# Fitting an antibody to a Pseudomonas phosphopantetheine-binding protein

This site poses a problem of mixed chemistry. Its helices set greasy methionine and isoleucine side chains among acidic ones, while its loops offer lysines and threonines. A binder has to cover the nonpolar surface without stranding the charges and hydroxyls nearby.

The target is a phosphopantetheine-binding protein from Pseudomonas, or possibly one domain of it: MSLESDIQELFIAKLGSAITSKTALTDRLTDIVSLTEIIKSIENKFDVVLSDDMVAQAKTVGSLVTMVEIERDSLGRSGPRQMDY

The starting binder is an antibody Fv: VH: DVQLQESGPSLVKPSQTLSLTCSVTGDSIEDEYWSWIRKFPGNRLEYMGYVSYRGSTLYNPSLKSRISITRDTSKNQYYLDLNSVTTEDTATYYCANIDLDYWGQGTLVTVSA VL: DIVLTQSPATLSVTPGNSVSLSCRASQSINYFLHWYQQKSHESPRLLIKYGRVRASGIPSRFRGRGRGTRFRLSINSVETEDFGMYFCQQDRDWVSTFGGGTKLEIK

All structures and outcomes here are computed, and none comes from an assay. Binder residues carry HC (heavy chain) or LC (light chain) and are numbered sequentially along each chain, not by an antibody scheme. Residues without a chain label belong to the target. Each variant is built on the running best and compared with it.

## The HC loops and their LC neighbours

Problem: What does HC R54G/D99N with LC F32E do to the starting design?

Solution: The variant is predicted to bind far worse. Originally, HC R54 forms a salt bridge with D27, HC D99 hydrogen-bonds to T60 and S63, and LC F32 lies against Q57 and M67. The variant has no reliable pose, so the damage cannot be traced to one swap.

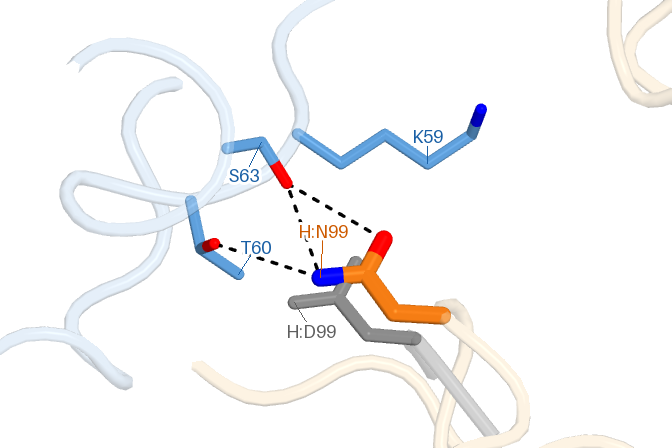
HC D99N near K59, T60 and S63, with old side chains gray, new ones orange and target residues blue in these close-ups. In every panel, a dashed line is a polar contact in that particular model; the description keeps to bonds found in a majority of the models.

Problem: How does HC E32M/Y33D fare?

Solution: The modelled interaction gets stronger, making this the running best. HC M32 rests against K22, as the glutamate did. HC D33 gives up the tyrosine's contact with A24 but keeps the hydrogen bond to T26 and nestles against it. A short carboxylate may suit that hydroxyl, though several hydrogen bonds vanish elsewhere and the contacts do not fully explain the gain.

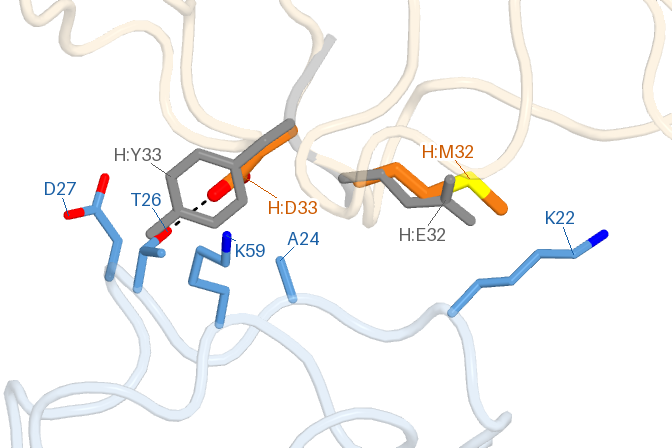
HC E32M/Y33D with K22, A24, T26, D27 and K59.

Problem: What follows from HC R54S/Y102W with LC Y50F?

Solution: It is predicted to bind better, and all three swaps carry forward. HC S54 hydrogen-bonds to D27, which the arginine by now only leans on. HC W102 keeps the contact with K22, and HC D101 gains a salt bridge to that lysine. LC F50 adds S63 to the tyrosine's contacts with T66, M67 and I70. A ring without a hydroxyl plausibly suits this largely nonpolar patch, but the swaps share the credit.

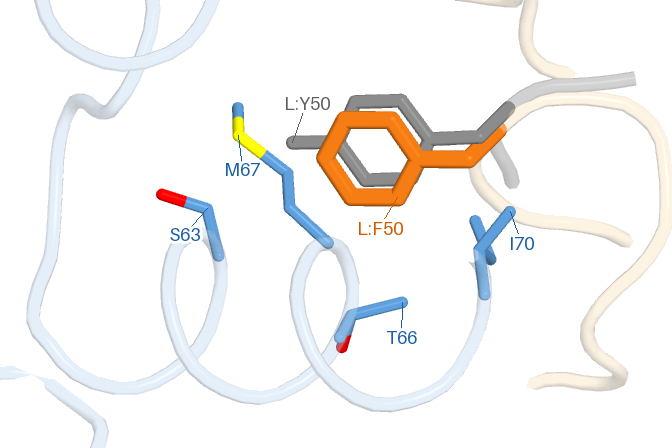
LC Y50F with S63, T66, M67 and I70.

Problem: Where does HC S54N/I98Y with LC F50Y lead?

Solution: The modelled interaction gets much weaker. HC N54 lets go of D27, and neighbouring HC S52 loses its hydrogen bond there too. HC Y98 meets K59 as the isoleucine did, while LC Y50 loses S63 and M67. Loosening both patches at once may explain the drop.

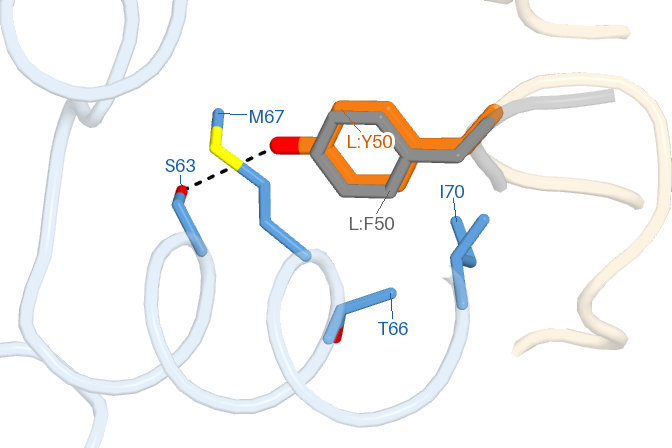
LC F50Y with S63, T66, M67 and I70.

Problem: What is the effect of HC D31N/Y50N/S54K?

Solution: Predicted binding is about unchanged, and the running best stays. HC N31 keeps the backbone-to-backbone hydrogen bond with A24, which needs no particular side chain. HC N50 loses only a glancing contact with T26. HC K54 still touches D27 without the serine's hydrogen bond, suggesting that bond is dispensable.

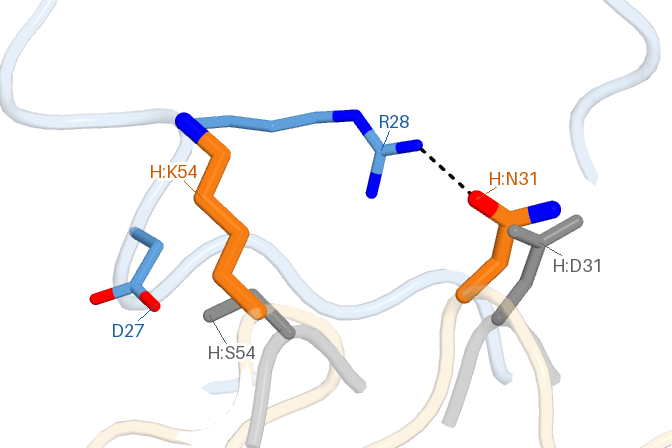
HC D31N/S54K with D27 and R28.

## CDR-H3 and the CDR1 loops

Problem: How does the design respond to HC D33L/W102Y with LC Y31K?

Solution: Predicted binding falls sharply. The swaps remove the HC D33 hydrogen-bond acceptor at T26, shrink the ring beside K22, and replace LC Y31, which covers I70 and hydrogen-bonds to E71. No dependable pose emerges. Since tyrosine at HC 102 served in earlier designs, the other swaps are likelier causes.

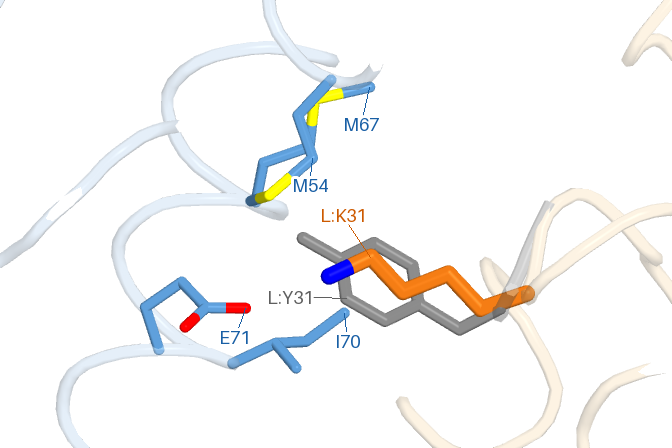
LC Y31K with M54, M67, I70 and E71.

Problem: What about HC D101F with LC Y31W/D91A?

Solution: This variant is predicted to bind much worse. HC F101 forfeits the salt bridge to K22, although HC D27 picks one up. LC W31 spreads over M54, I70 and E71 but loses the hydrogen bond. LC A91 only grazes K59, where the aspartate sat snugly, and HC D99 leaves T60. Broader ring contact apparently cannot offset these losses.

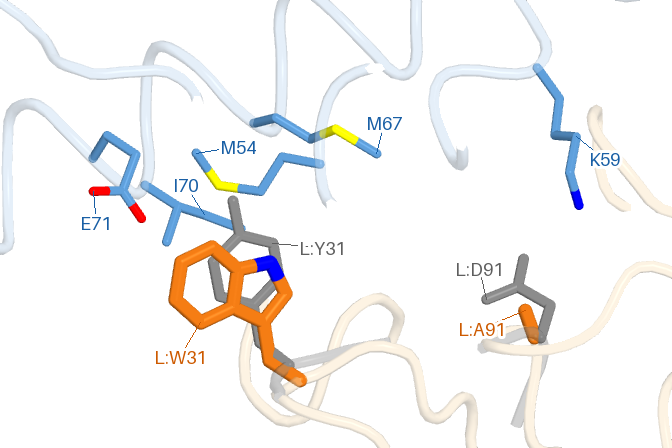
LC Y31W/D91A with M54, K59, M67, I70 and E71.

Problem: What happens with HC D33H and LC N30I?

Solution: The modelled interaction gets weaker. HC H33 touches A24 instead of hydrogen-bonding to T26. LC I30 merely brushes D53, where the asparagine had no lasting contact. The lost T26 bond is the likelier cause.

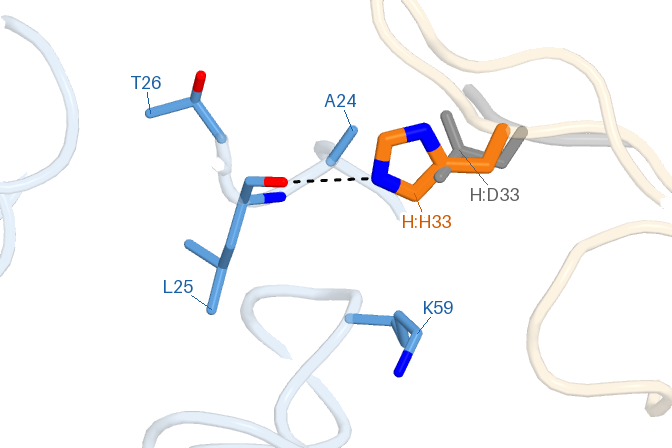
HC D33H with A24, L25, T26 and K59.

Problem: How does HC D99G with LC F32N compare?

Solution: It is predicted to bind worse. Glycine erases the HC D99 salt bridge to K22 and hydrogen bond to T60. LC N32 keeps Q57 but loses M54 and M67, flexible nonpolar side chains that fit well against an aromatic ring. Either loss could matter.

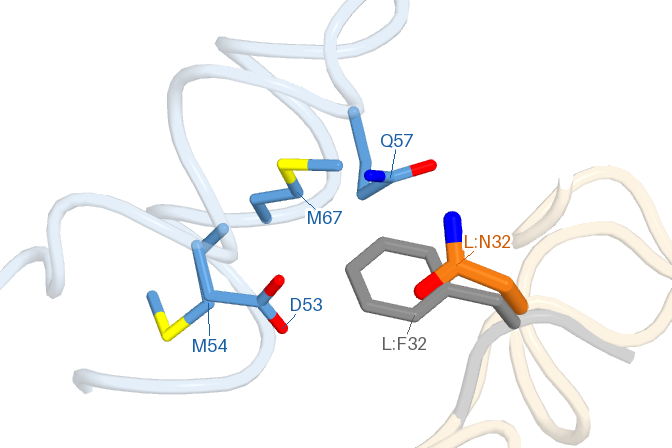
LC F32N with D53, M54, Q57 and M67.

## Across the HC and LC loops

Problem: What comes of HC E30T/D31Y/Y53D?

Solution: The modelled interaction gets stronger, and this becomes the running best. HC 30 has no stable target contact either way, and HC Y31 keeps the backbone bond to A24. HC D53 just skims D27, giving up the tyrosine's contacts with A24 and R28, including a hydrogen bond to the R28 backbone. The contacts do not explain this improvement.

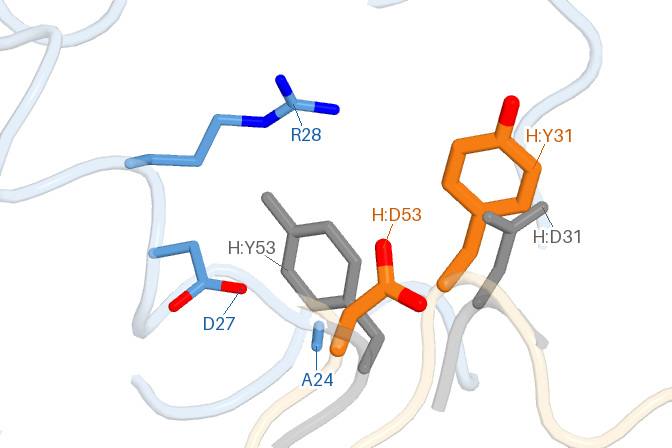
HC D31Y/Y53D with A24, D27 and R28.

Problem: What does LC Y31S/F50K/R92K do?

Solution: Predicted binding is far worse. Both rings over I70 go, as does LC R92, which forms a salt bridge with D53 and hydrogen-bonds through its backbone to Q57. The variant cannot be placed with confidence, but serine and lysine are probably poor cover for a nonpolar helix face.

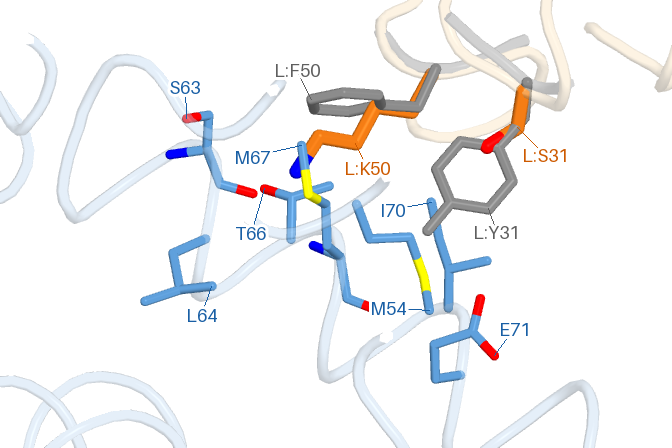
LC Y31S/F50K laid onto the earlier design's pose, with M54, S63, T66, M67, I70 and E71.

Problem: How does HC Y50K/D101S with LC F32R turn out?

Solution: The modelled interaction weakens greatly. HC Y50 had only a faint contact with T26, but HC D101 paired with K22 and LC F32 covered M54, Q57 and M67. The new pose is uncertain; losing the ion pair or putting a charge beside the methionines could each be costly.

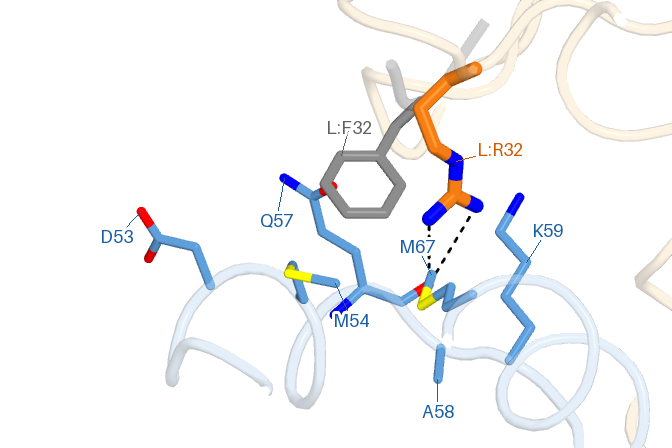
LC F32R with D53, M54, Q57, K59 and M67.

Problem: What is the result of HC M32P/N97G with LC D91P?

Solution: The variant is predicted to bind far worse. HC P32 retains only a trace of the methionine's contact with K22, and HC G97 and LC P91 lose light contacts with K22 and K59 respectively. HC D33 also sits less closely against T26. Proline restricts a backbone and glycine frees it, so altered loop shapes may contribute.

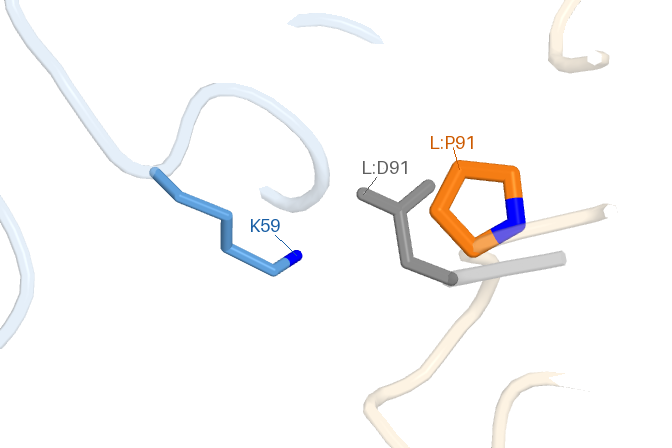
LC D91P with K59.

## The LC loops along the target's helices

Problem: Where does LC N30R/F32G leave the design?

Solution: Predicted binding gets weaker. LC R30 turns a slight contact with D53 into a salt bridge, but LC G32 abandons M54, Q57 and M67, and framework residue LC R67 loses its bridge to E71. The new ion pair seems insufficient compensation.

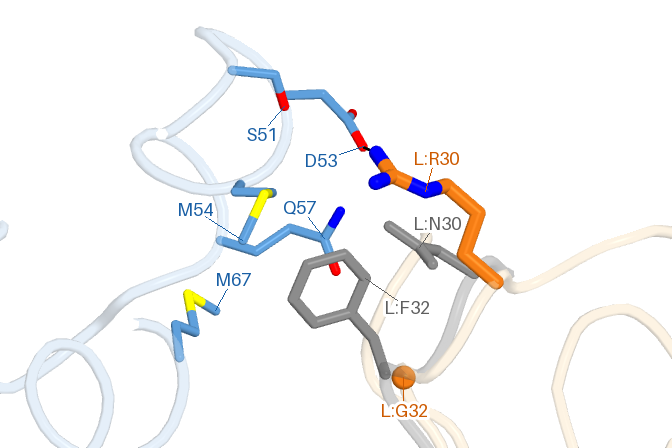
LC N30R/F32G with D53, M54, Q57 and M67.

Problem: How does LC Y31R/F50Y perform?

Solution: It is predicted to bind worse. LC R31 stays on I70 and replaces the hydrogen bond to E71 with a salt bridge, but LC R67 loses its own, so the arginines may compete. LC Y50 keeps T66, M67 and I70 while losing S63.

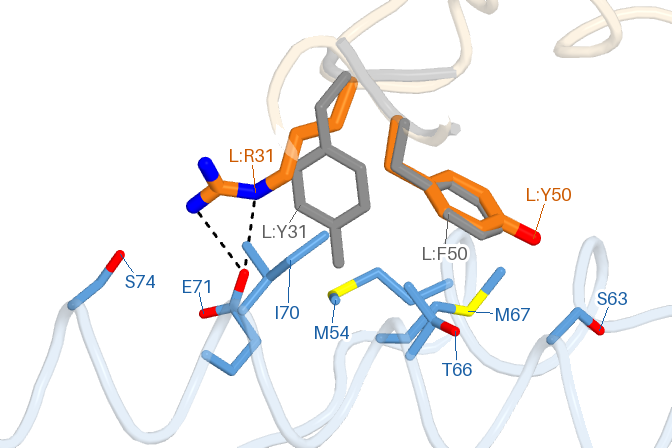
LC Y31R/F50Y with M54, S63, T66, M67, I70 and E71.

Problem: What changes with HC D101Y and LC Y31N/R92K?

Solution: The modelled interaction is much weaker. The swaps replace the partners of K22, of I70 and E71, and of D53. Lysine preserves the charge at LC 92, but tyrosine cannot form the HC 101 salt bridge and asparagine offers little nonpolar surface. Without a trustworthy pose, their effects stay unresolved.

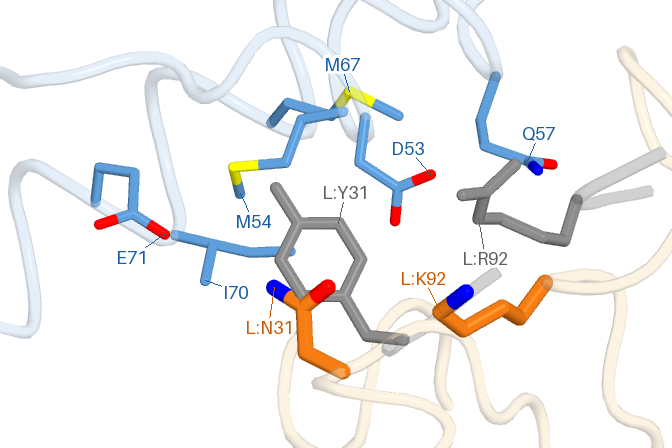
LC Y31N/R92K with D53, M54, Q57, M67, I70 and E71.

Problem: What does LC F50S/R52N bring?

Solution: Predicted binding drops steeply. LC F50 spans S63, T66, M67 and I70, and LC R52 also leans on I70. No convincing pose forms, plausibly because shorter polar side chains leave that patch uncovered.

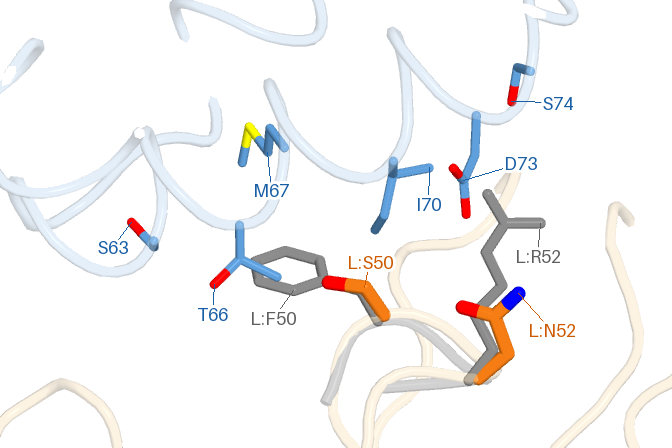
LC F50S/R52N laid onto the earlier design's pose, with S63, T66, M67, I70 and D73.

## What the target wants

The best design overall carries HC E30T/D31Y/E32M/Y33D/Y53D/R54S/Y102W and LC Y50F. It is predicted to bind far better than the start, with moderate confidence in the modelled interface.

Its sequence is: VH: DVQLQESGPSLVKPSQTLSLTCSVTGDSITYMDWSWIRKFPGNRLEYMGYVSDSGSTLYNPSLKSRISITRDTSKNQYYLDLNSVTTEDTATYYCANIDLDWWGQGTLVTVSA VL: DIVLTQSPATLSVTPGNSVSLSCRASQSINYFLHWYQQKSHESPRLLIKFGRVRASGIPSRFRGRGRGTRFRLSINSVETEDFGMYFCQQDRDWVSTFGGGTKLEIK

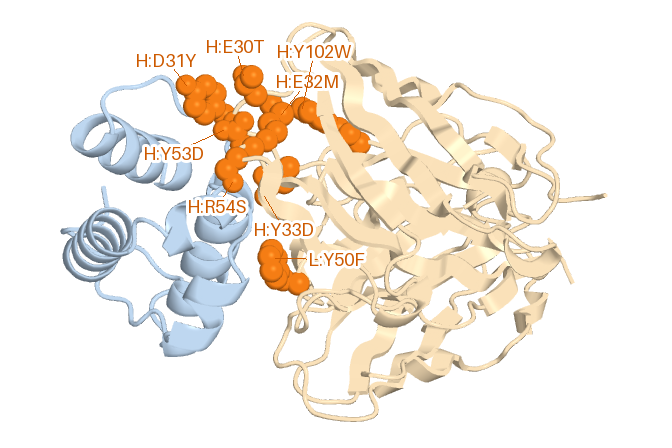
The final complex, with the target pale blue, the binder pale orange and side chains that differ from the start as orange spheres.

Because swaps always come in groups, preferences at single positions are inferences. Along the target's helices, the predictions favor aromatic cover: phenylalanine at LC 32 over M54 and M67, phenylalanine at LC 50 over T66, M67 and I70, and tyrosine at LC 31, which both covers I70 and hydrogen-bonds to E71. Arginines at LC 67 and LC 92 pair with E71 and D53.

Toward the target's loops, they favor aspartates: HC D33 for T26, HC D99 for T60 and HC D101 for K22. HC M32 and HC W102 also flank K22, and HC I98 meets K59. Serines at HC 52 and HC 54 hydrogen-bond to D27, though HC 54 seems to tolerate lysine. HC 31 binds A24 through its backbone and accepts varied side chains.

The predictions argue against trading the LC rings for small or charged residues, even for a new salt bridge, against removing the CDR-H3 aspartates, and against combining proline and glycine swaps in the contact loops.